# Covering the Strand-and-Loop Face of a DUF3168 Protein

## The surface the binder covers

The binder covers a patch of neighbouring strands and the loops beside them on a DUF3168 domain-containing protein from Sphingomonas. The binder is a 70-residue miniprotein that meets this patch mainly with its second and third helices. All structures and binding outcomes described here come from a structure prediction model; none has been measured in a laboratory.

Target sequence: MTDLTGAVQRALFAALSPVGGLPPVYSEVPIGANDLPEYPFTLLGDDQVTEVGGKDASIEEHTVAIHVIYQSTTKLTVRAAQDLVKGALHLQPITAAGAKLSNPTFQSGNLVLMDDGATYVGTQNFKLFAQPAG

Starting binder sequence: SLEELLEEMEELLREADGKASERFRSFMEIMYSYMRSFLENGPGDEEEEQSFMSFMRSLISSFRKRLEEQ

Computed backbone of the complex, before any changes:
């Protein structure tokens, strides 16, 4: 059965995981030995899906958040990581078995410092279309 | 809204009681604390609020998937 969300996630992981200078990529927050995240990391975030195909075509529009999370660092470092994510995804082909995927397009990005005064979360949203390969 | 996301997190914490590992629950509680603090102190600006909400939605999605695998 077609799992387009899974395919999108696999394609994004494959596109981001080899990027030099980017923190390790995860699909879930990497909880370490002391019950805290393994900072820094890149998180494949929420995937909001809307069906946009015609009556016989199963085309999905995916808006996916990509987060880079750092602790005890500078805004410059986090923005540099965000530049790497954008460079790897914006208008770049990505692939996964079982799906036809458009090149992602960058939609928006932001950077938030958490209330602990030490944790930065960079968030970028990308849009792409997905449909079954066969 | 932040209030709706906070309610979802509260529901997840109740669902996680007795089901999730202590380590996982501890992280969920820390994130819940950040959400409450953000709501009580008010967001700085709209851009900051939207980024925080996006991250919280991603966390909730991650937590929900994790609990379903239990």
């Amino acid at each position: 059965m077609t799992d387009l969300t899974g395919a999108v996630q696999r394609a994004l992981f494959a596109a981001l995981s080899p990027v030099g200078g980017l923190p390790p990529v995860y699909s879930e927050v990497p909880i370490g030995a002391n019950d805290l995240p393994e900072y820094p990391f890149t998180l494949l975030g929420d995937d909001q899906v809307t069906e946009v195909g015609g009556k016989d075509a199963s085309i999905e529009e995916h808006t996916v958040a990509i987060h880079v999370i750092y602790q005890s660092t500078t805004k410059l470092t986090v923005r540099a990581a965000q530049d790497l994510v954008k460079g790897a995804l914006h208008l770049q082909p990505i692939t996964a078995a079982g799906a036809k995927l458009s090149n992602p397009t960058f939609q928006s990005g932001n950077l938030v410092l958490m209330d602990d005064g030490a944790t930065y979360v960079g968030t970028q949203n990308f849009k792409l279309f997905a449909q079954p390969a066969g | 809204s932040l209030e709706e996301l906070l309610e979802e997190m509260e529901e997840l914490l109740r669902e996680a009681d007795g089901k999730a590992s202590e380590r996982f629950r501890s992280f969920m509680e820390i994130m819940y604390s950040y959400m409450r603090s953000f709501l009580e102190n008010g967001p700085g600006d709209e851009e900051e609020e939207q980024s925080f909400m996006s991250f919280m939605r991603s966390l909730i999605s991650s937590f929900r998937k994790r609990l379903e695998e239990q």

Three regions of the target matter. The strands offer nonpolar side chains, including Leu43, Ile69, Val112 and Val121, mixed with polar ones such as His67, Asn110 and Asn125. One loop runs from Ser27 to Pro37, with Val29 and Ile31 exposed among the charges of Glu28 and Asp35. Another carries Met114, Asp115 and Asp116.

In the starting design, the binder's Phe55 lies against the target's His67, Ile69 and Val121, while Phe52 meets Met114. Ser58 hydrogen-bonds to His67 and to the backbone of Asp46. On helix 2, Phe27 covers Ile31 and Pro37, Tyr34 reaches Met114 and Asp116, and Ser37 hydrogen-bonds to Asp115. Each step below changes two binder residues of the running best, the strongest predicted design so far.

## From Asp46 to the Val29 loop

Provided R23M + R57A is present, the binder's hold on the target is predicted to loosen. The running best therefore remains the starting design. Arg23, on helix 2, sits lightly against the target's Asp35; Arg57, on helix 3, lies near Asp46 and Gln48. The variant has no reliable modelled placement, so its new contacts cannot be described. A likely reason is charge: both mutations remove a positive side chain near an acidic target residue. The step cannot say which loss matters more.

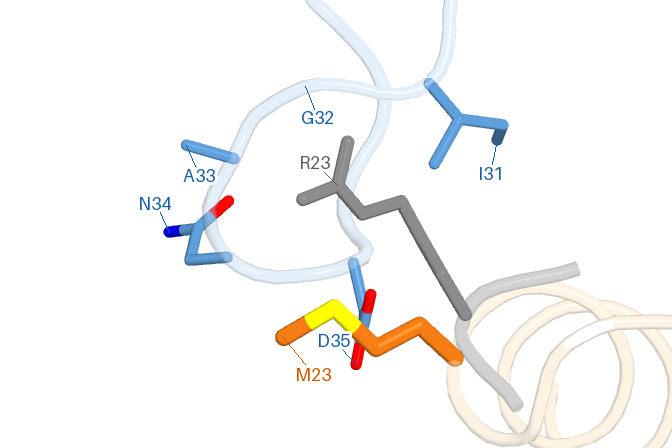
R23M on the binder, laid onto the earlier design's pose, near target residues Ile31 to Asp35, with the old side chain gray, the new one orange and the target blue. Each close-up shows one of several predicted models, with close polar atoms joined by dashes; some don't hold up in repeat predictions, and the text doesn't count them.

Mutation S51D + S58K has this predicted binding call: improved relative to the running best. Both mutations, on helix 3, are carried forward. Ser51 only touches the target's Asn110, whereas Asp51 hydrogen-bonds to Asn110 and Asn125 and also meets Thr123. Ser58 gives up its bonds to His67 and the Asp46 backbone; Lys58 instead bonds to the backbone of Ser27 and lies along Leu43 and Gly45. The whole pose shifts, and Leu59 now reaches Val29. It may be that longer, charged side chains suit these polar partners better than short serines, but the two mutations arrive together and share any credit.

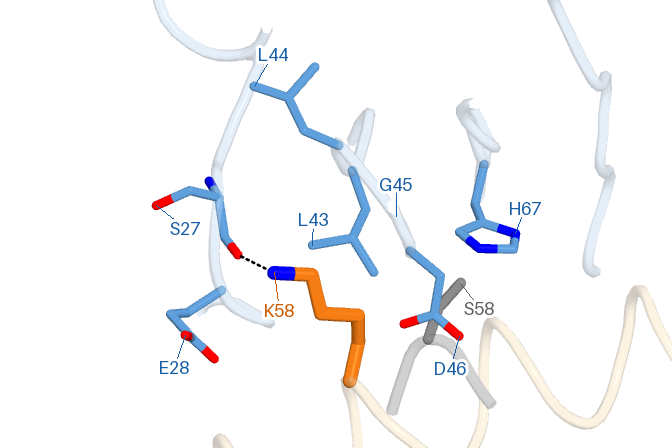
S58K on the binder, with target residues Ser27, Glu28, Leu43 to Asp46 and His67.

With S62R + F63D, the binder appears, in the prediction, to bind the target far less tightly. The running best is kept. Before the change, Ser62 touches the target's Val29 and hydrogen-bonds to its backbone, while Phe63 covers Ile31. Neither replacement has a trustworthy modelled position. One inference is that an acid at position 63 is a poor substitute for an aromatic ring beside nonpolar Ile31. The added bulk and charge of Arg62 could contribute as well.

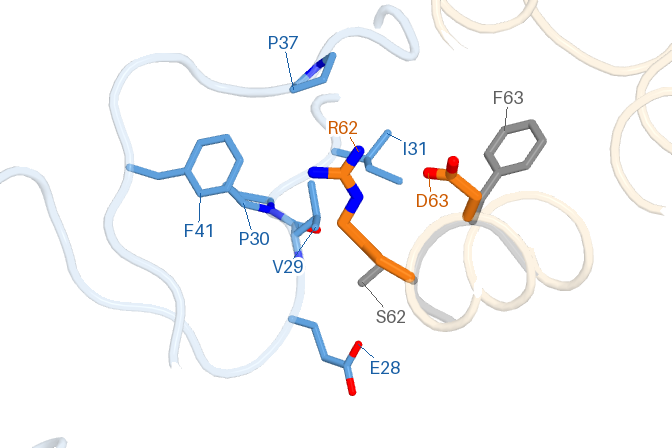
S62R and F63D on the binder, laid onto the earlier design's pose, near target residues Glu28 to Ile31, Pro37 and Phe41.

## The strand face around Asn110 and His67

Note on E48Q + Q70H: predicted binding stays put. The pair is not carried forward. Glu48, on helix 3, rests against the target's Val112, and Gln48 does the same. Gln70, at the binder's C-terminal end, has only a slight contact with Asp35, which His70 does not maintain. The likely inference is that Val112 gains little from a charge at position 48, since the neutral side chain of similar size covers it equally well.

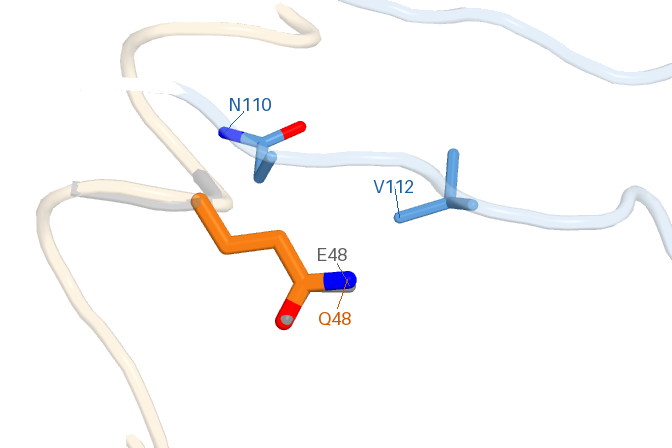
E48Q on the binder, with target residues Asn110 and Val112.

Provided D51S + S61D is present, the binder's hold on the target is predicted to loosen. Asp51 therefore stays in the running best. Ser51 keeps a hydrogen bond to the target's Asn125 and contact with Thr123, but loses the bond to Asn110. Position 61 has no lasting target contact with either residue. The shorter serine probably cannot serve both asparagines as Asp51 does. Other contacts move too, including Arg66's bond to the Ile31 backbone, which disappears, so position 51 may not explain everything.

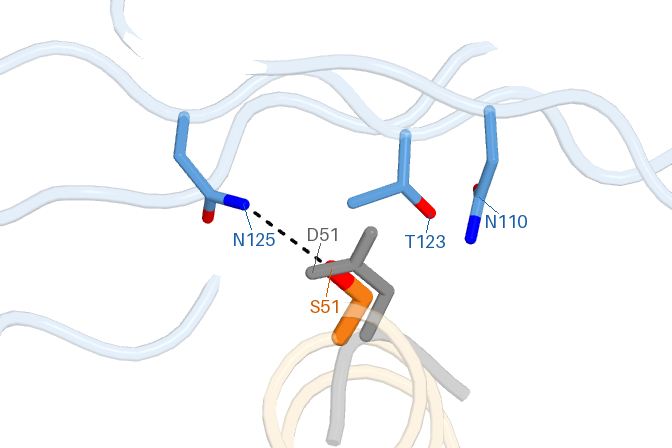
D51S on the binder, with target residues Asn110, Thr123 and Asn125.

Mutation K58L + Q70R has this predicted binding call: weakened relative to the running best. Lys58 and Gln70 are retained. Leu58 still covers the target's Leu43 and Gly45, but cannot make the hydrogen bond that Lys58 makes to the backbone of Ser27. At the other end of the helix, Arg70 gains a salt bridge with Asp35. That new attraction does not rescue the pair. The inference is that Lys58's polar end matters as well as its greasy stem, although Arg70 might carry a cost the contacts do not show.

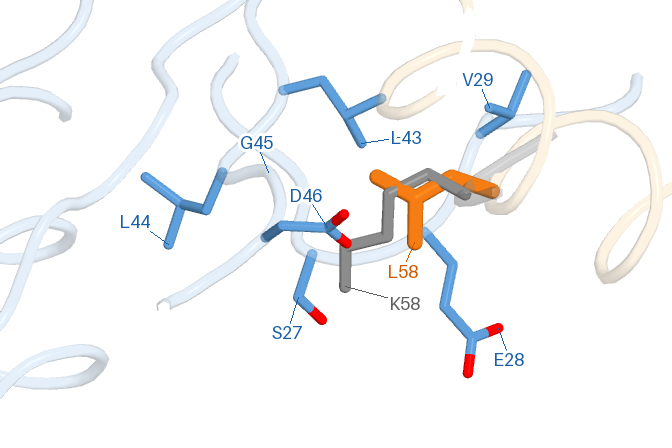
K58L on the binder, with target residues Ser27 to Val29 and Leu43 to Asp46.

With S54D + S61A, the binder appears, in the prediction, to bind the target far less tightly. Both serines remain in the running best. Ser54, on helix 3, lies against the target's Asp46 and hydrogen-bonds to His67; Ser61 makes no steady contact. The variant's placement is too uncertain to read. A reasonable inference is that Asp54 puts a second negative charge beside Asp46, where like charges repel. Ser61 is an unlikely culprit, but it changes in the same step.

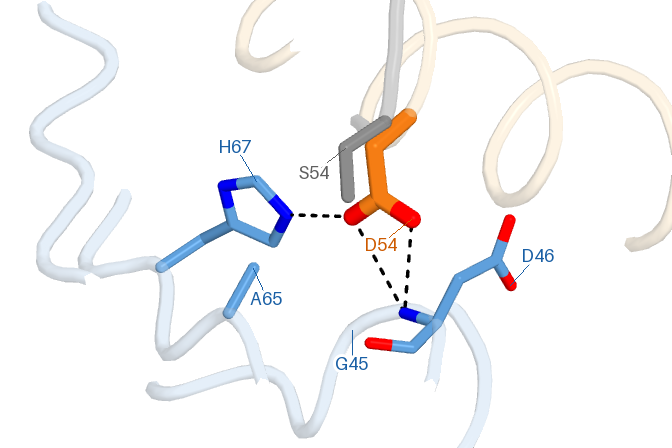
S54D on the binder, with target residues Gly45, Asp46, Ala65 and His67.

## The Met114 loop and the nonpolar strands

Note on Y34N + S62A: predicted binding goes up. Both mutations join the running best. Tyr34, on helix 2, lies against the target's Val112 and Met114. Asn34 keeps Met114 and adds hydrogen bonds to Asp116, to both its side chain and its backbone. On helix 3, Ala62 gives up Ser62's bond to the Val29 backbone but still touches Val29. Arg23 also gains a bond to the Asn34 backbone of the target, and Ser37 regains its bond to Asp115. A compact polar side chain plausibly suits Asp116 better than a large ring, though Ala62 may share the credit.

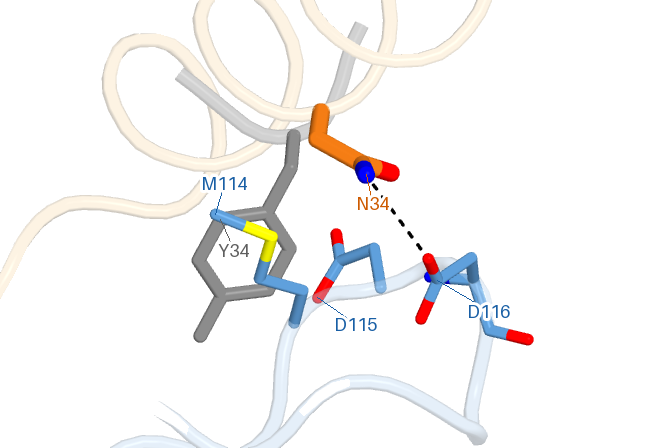
Y34N on the binder, with the old binder laid onto the new pose, near target residues Met114, Asp115 and Asp116.

Provided E47M + F55L is present, the binder's hold on the target is predicted to loosen greatly. The running best is unchanged. Phe55, on helix 3, spans the target's Leu43, His67, Ile69, Met114 and Val121; Leu55 retains only Val121. Met47 loses Glu47's hydrogen bond to Ser108 but gains contact with Val112 and Val121. The extra nonpolar contact does not compensate. The smaller, non-aromatic Leu55 probably covers too little of the strands, but the two mutations are not separated.

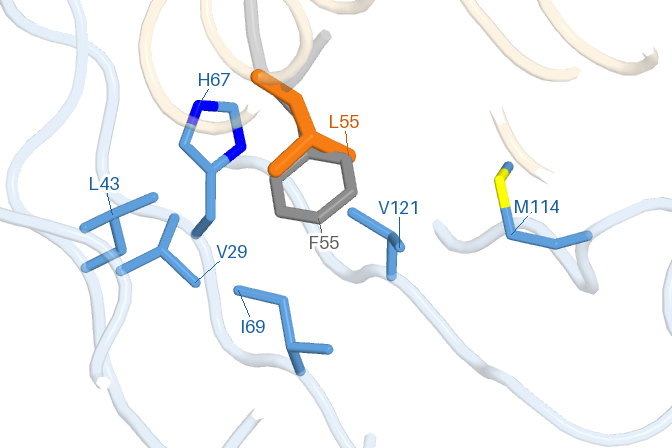
F55L on the binder, with target residues Val29, Leu43, His67, Ile69, Met114 and Val121.

Mutation E47K + K65N has this predicted binding call: unchanged relative to the running best. Neither mutation is carried forward. Lys47 still touches the target's Ser108 but no longer hydrogen-bonds to it. Asn65, further along helix 3, replaces a salt bridge to Glu28 with slight contact. Two polar interactions vanish without a predicted penalty, and the contacts do not explain why. The lesson is modest: a visible bond is not always one the prediction depends on.

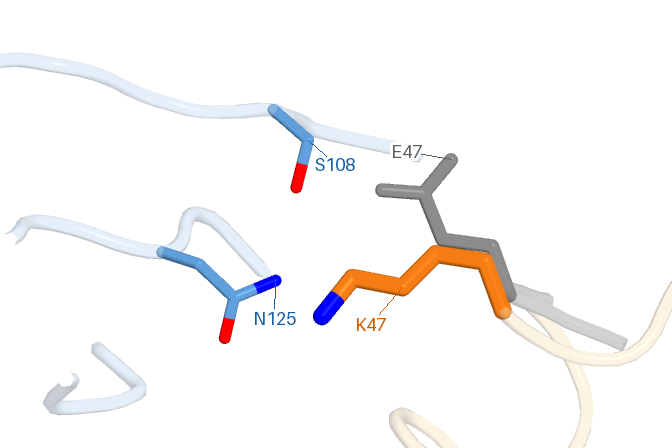
E47K on the binder, with target residues Ser108 and Asn125.

With D51H + F55I, the binder appears, in the prediction, to bind the target far less tightly. Asp51 and Phe55 stay. His51 keeps the bonds to the target's Asn110 and Asn125 and even adds one to Ser108. Ile55 holds on to His67, Ile69 and Val121 but loses Leu43 and Met114. Since contacts at position 51 increase, the likelier inference is that the loss of aromatic surface at position 55 hurts. His51 could still have an unseen cost.

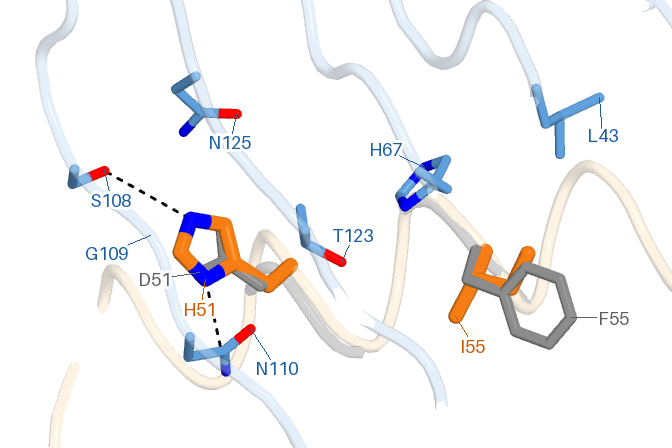
D51H and F55I on the binder, with target residues Leu43, His67, Ser108 to Asn110, Thr123 and Asn125.

## The Asn34 to Leu36 loop and its neighbours

Note on R23S + E47T: predicted binding goes down. The running best keeps Arg23 and Glu47. Arg23, on helix 2, hydrogen-bonds to the backbone of the target's Asn34 and covers Leu36. Ser23 still meets Leu36 but loses the bond. Thr47 has only slight contact with Ser108 and Asn110, without Glu47's bond to Ser108. The short serine probably lacks the reach and positive charge that suit this loop, though Thr47 may contribute to the decline.

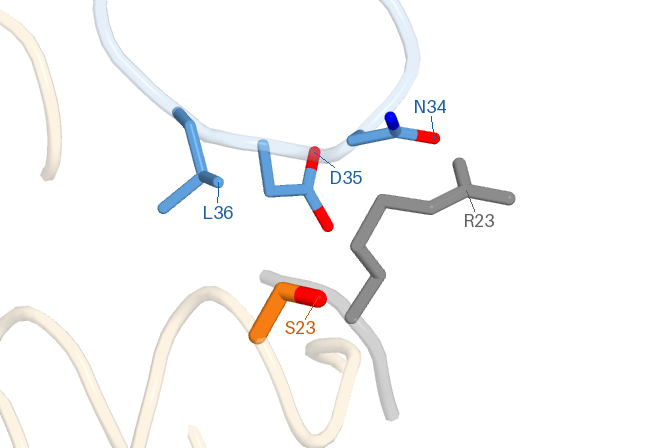
R23S on the binder, with target residues Asn34, Asp35 and Leu36.

Provided R23Y + F55V is present, the binder's hold on the target is predicted to loosen greatly. Neither mutation is accepted. Tyr23 covers the target's Leu36 but, like Ser23, makes no bond to the Asn34 backbone. Val55 keeps His67 and Val121 while losing Leu43, Ile69 and Met114. Valine is much smaller than phenylalanine, so reduced coverage of the strands is a sensible inference. The change at Arg23 prevents a clean verdict on position 55 alone.

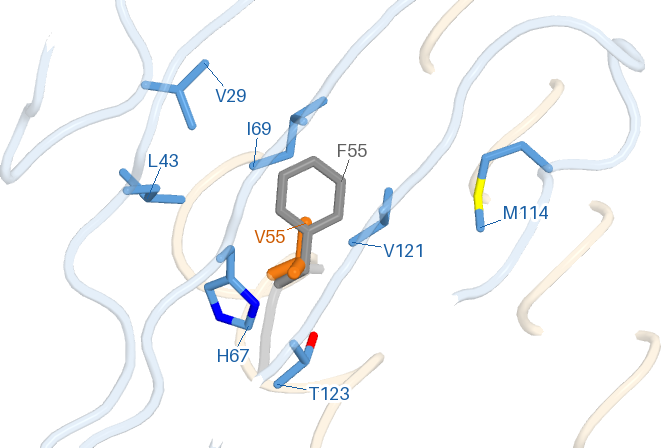
F55V on the binder, with target residues Val29, Leu43, His67, Ile69, Met114, Val121 and Thr123.

Mutation S37W + S54N has this predicted binding call: greatly weakened relative to the running best. Both serines stay. Ser37, on helix 2, hydrogen-bonds to the target's Asp115; Trp37 finds no steady partner. Asn54 still touches Asp46 but loses Ser54's bonds to Asp46 and His67. Because Asn54 is neutral, charge repulsion cannot be the only possible problem at position 54. Bulk is a plausible reason at both positions, but the step cannot divide the blame.

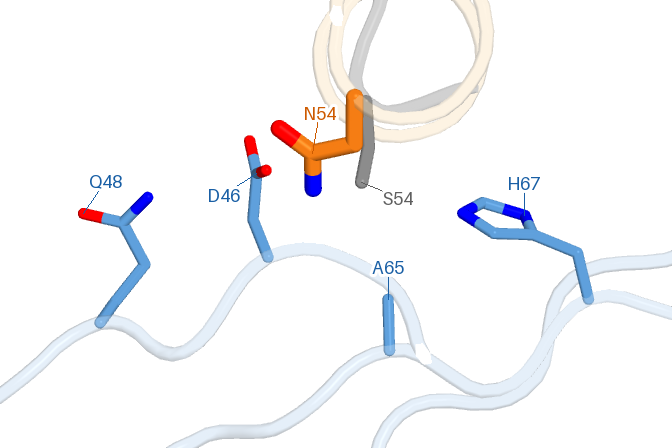
S54N on the binder, with target residues Asp46, Gln48, Ala65 and His67.

With L59P + K65R, the binder appears, in the prediction, to bind the target far less tightly. The running best does not change. Leu59, on helix 3, touches the target's Val29, and Lys65 forms a salt bridge with Glu28. In the variant the binder adopts a different pose: Pro59 meets the target's Ile59 and Gln131, and Arg65 lies loosely near Asp56. Proline commonly disrupts helices, which may explain the displacement. Arginine keeps the positive charge, so it seems the less likely cause, though it is not cleared.

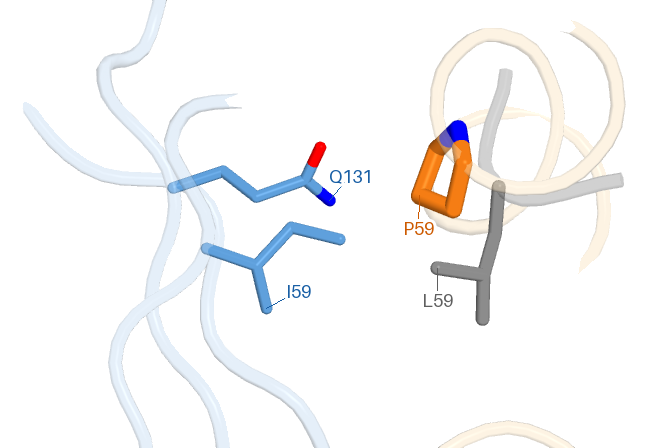
L59P on the binder, with the old binder laid onto the new pose, near target residues Ile59 and Gln131.

Note on R23S + F24S: predicted binding goes down. Arg23 and Phe24 remain. Ser23 keeps only slight contact with the target's Asn34 and Leu36. Ser24 still touches Asp35 and gains a hydrogen bond to its backbone, yet nearby Ser21 loses its own bond to Asp35, and Ser37 loses one to Asp115. The new bond does not offset the rest. As before, a short side chain at position 23 probably cannot replace arginine's reach and charge, but Phe24 changes as well.

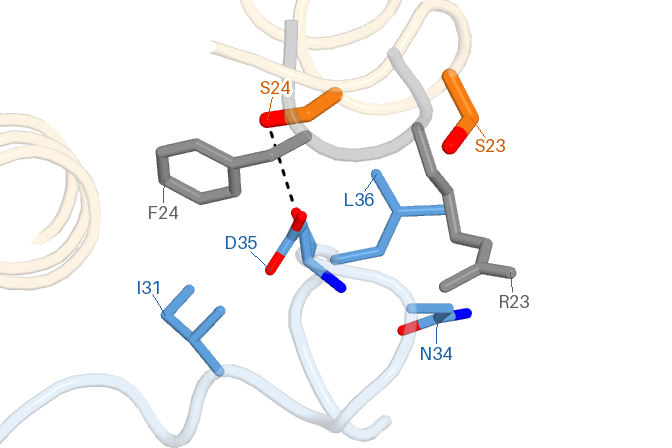
R23S and F24S on the binder, with target residues Ile31, Asn34, Asp35 and Leu36.

## From Asp115 back to Val29

Provided S37A + E47Q is present, the binder's hold on the target is predicted to tighten. Both mutations enter the running best. Ala37 still touches the target's Asp115 but gives up Ser37's hydrogen bond. Gln47 exchanges Glu47's bond to Ser108 for slight contact with Ser108, Asn110 and Asn125. The contacts alone would suggest a weaker design, so they do not explain this gain. What they do show is that neither lost bond is essential in the prediction.

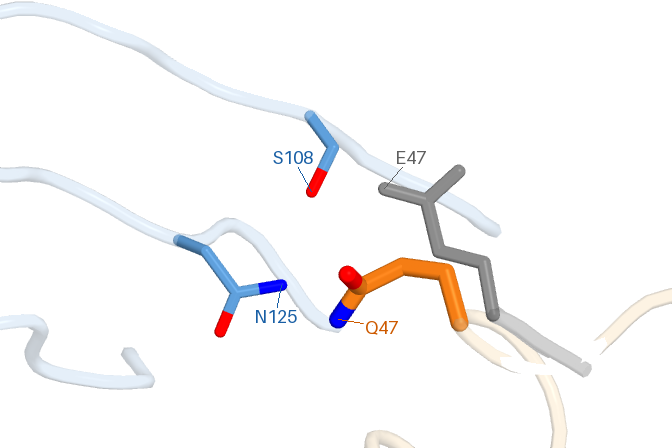
E47Q on the binder, with target residues Ser108 and Asn125.

Mutation F24T + A62M has this predicted binding call: greatly weakened relative to the running best. Phe24 and Ala62 are kept. Thr24 bonds to the backbone of the target's Asn34 but loses Phe24's contact with Asp35. Met62 touches Val29, Ile31 and Pro37, more than Ala62 does. Elsewhere, Asn34 of the binder loses its bonds to Asp116, and Ser21 loses its bond to Asp35. Met62's extra bulk may disturb the fit, but the loss of Phe24 is an equally open explanation.

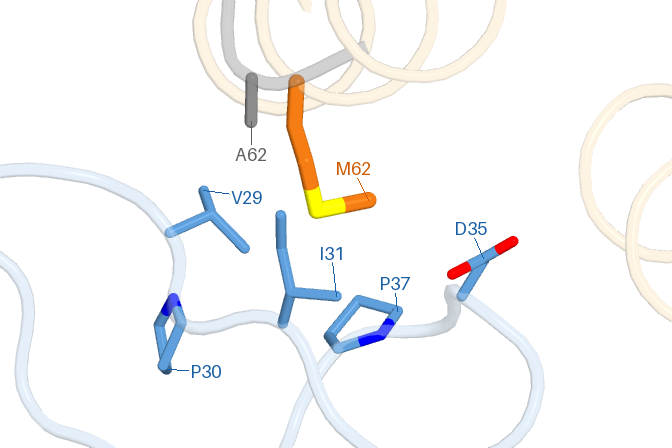
A62M on the binder, with target residues Val29 to Ile31, Asp35 and Pro37.

With L59M + F63L, the binder appears, in the prediction, to bind the target more tightly. Both mutations are carried forward. Met59 covers the target's Val29 just as Leu59 does, and Leu63 makes slight contact with Ile31, where Phe63 has no steady partner. Ala62 now also reaches Ile31, and Arg66 gains a bond to the Ala33 backbone, while Lys58 loses one to the Leu44 backbone. Both new side chains remain nonpolar, which plausibly suits Val29 and Ile31; their separate effects are unknown.

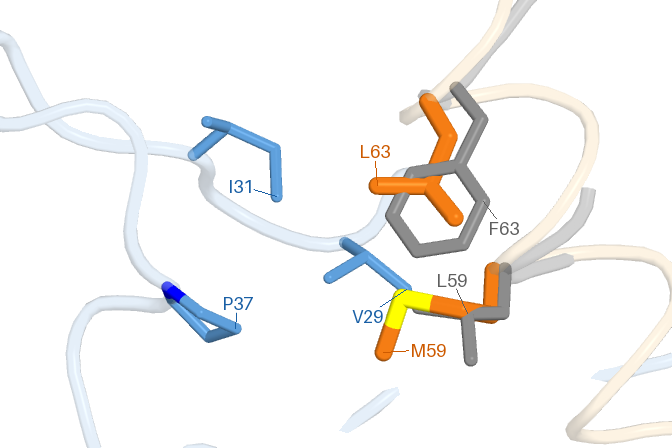
L59M and F63L on the binder, with target residues Val29, Ile31 and Pro37.

This last running best is the overall best design, and its predicted binding is far stronger than that of the starting design.

Final binder sequence: SLEELLEEMEELLREADGKASERFRSFMEIMYSNMRAFLENGPGDEQEEQDFMSFMRKMISALRKRLEEQ

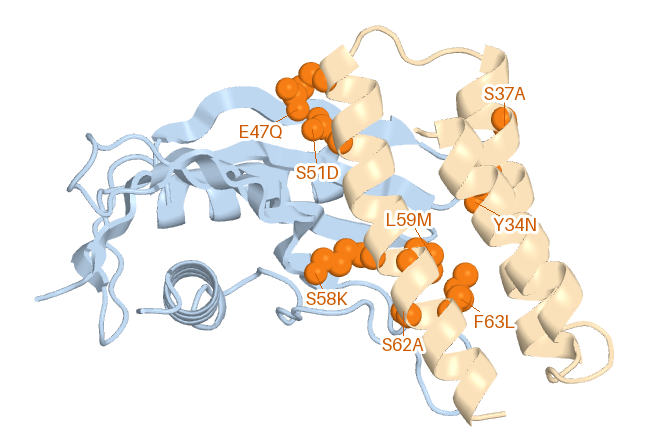
The whole final complex, with the target in pale blue, the binder in pale orange and the side chains that differ from the start as orange spheres.

## What this target wants from a binder

The predictions favor a broad aromatic side chain at position 55, facing the target's His67, Ile69, Met114 and Val121. Leucine, isoleucine and valine all accompany large predicted losses there, though always with a second mutation. Nearby, they favor Asp51 between Asn110 and Asn125, and a small serine at position 54 beside Asp46 and His67. Lys58 combines a greasy stem over Leu43 and Gly45 with a polar end that reaches the Ser27 backbone.

Along the Val29 to Leu36 loop, the predictions favor Arg23, whose every tested replacement comes with a decline. They also favor modest nonpolar side chains at positions 59, 62 and 63, and are wary of proline at 59, acid at 63 and larger side chains at 62. Arg66 fits the acidic loop well, with a modelled salt bridge to Asp35, but is never tested by mutation. Near Asp115 and Asp116, compact residues such as Ala37 and Asn34 do better than bulky ones.

Some positions seem tolerant. Position 47 accepts glutamine, and lysine there costs nothing visible, even alongside the loss of Lys65's salt bridge. Counting bonds is therefore a poor guide by itself: several steps gain contacts and still decline, and one loses bonds and improves. Because every step pairs two mutations, these lessons are strongest where different pairings point the same way, and all of them await an experiment.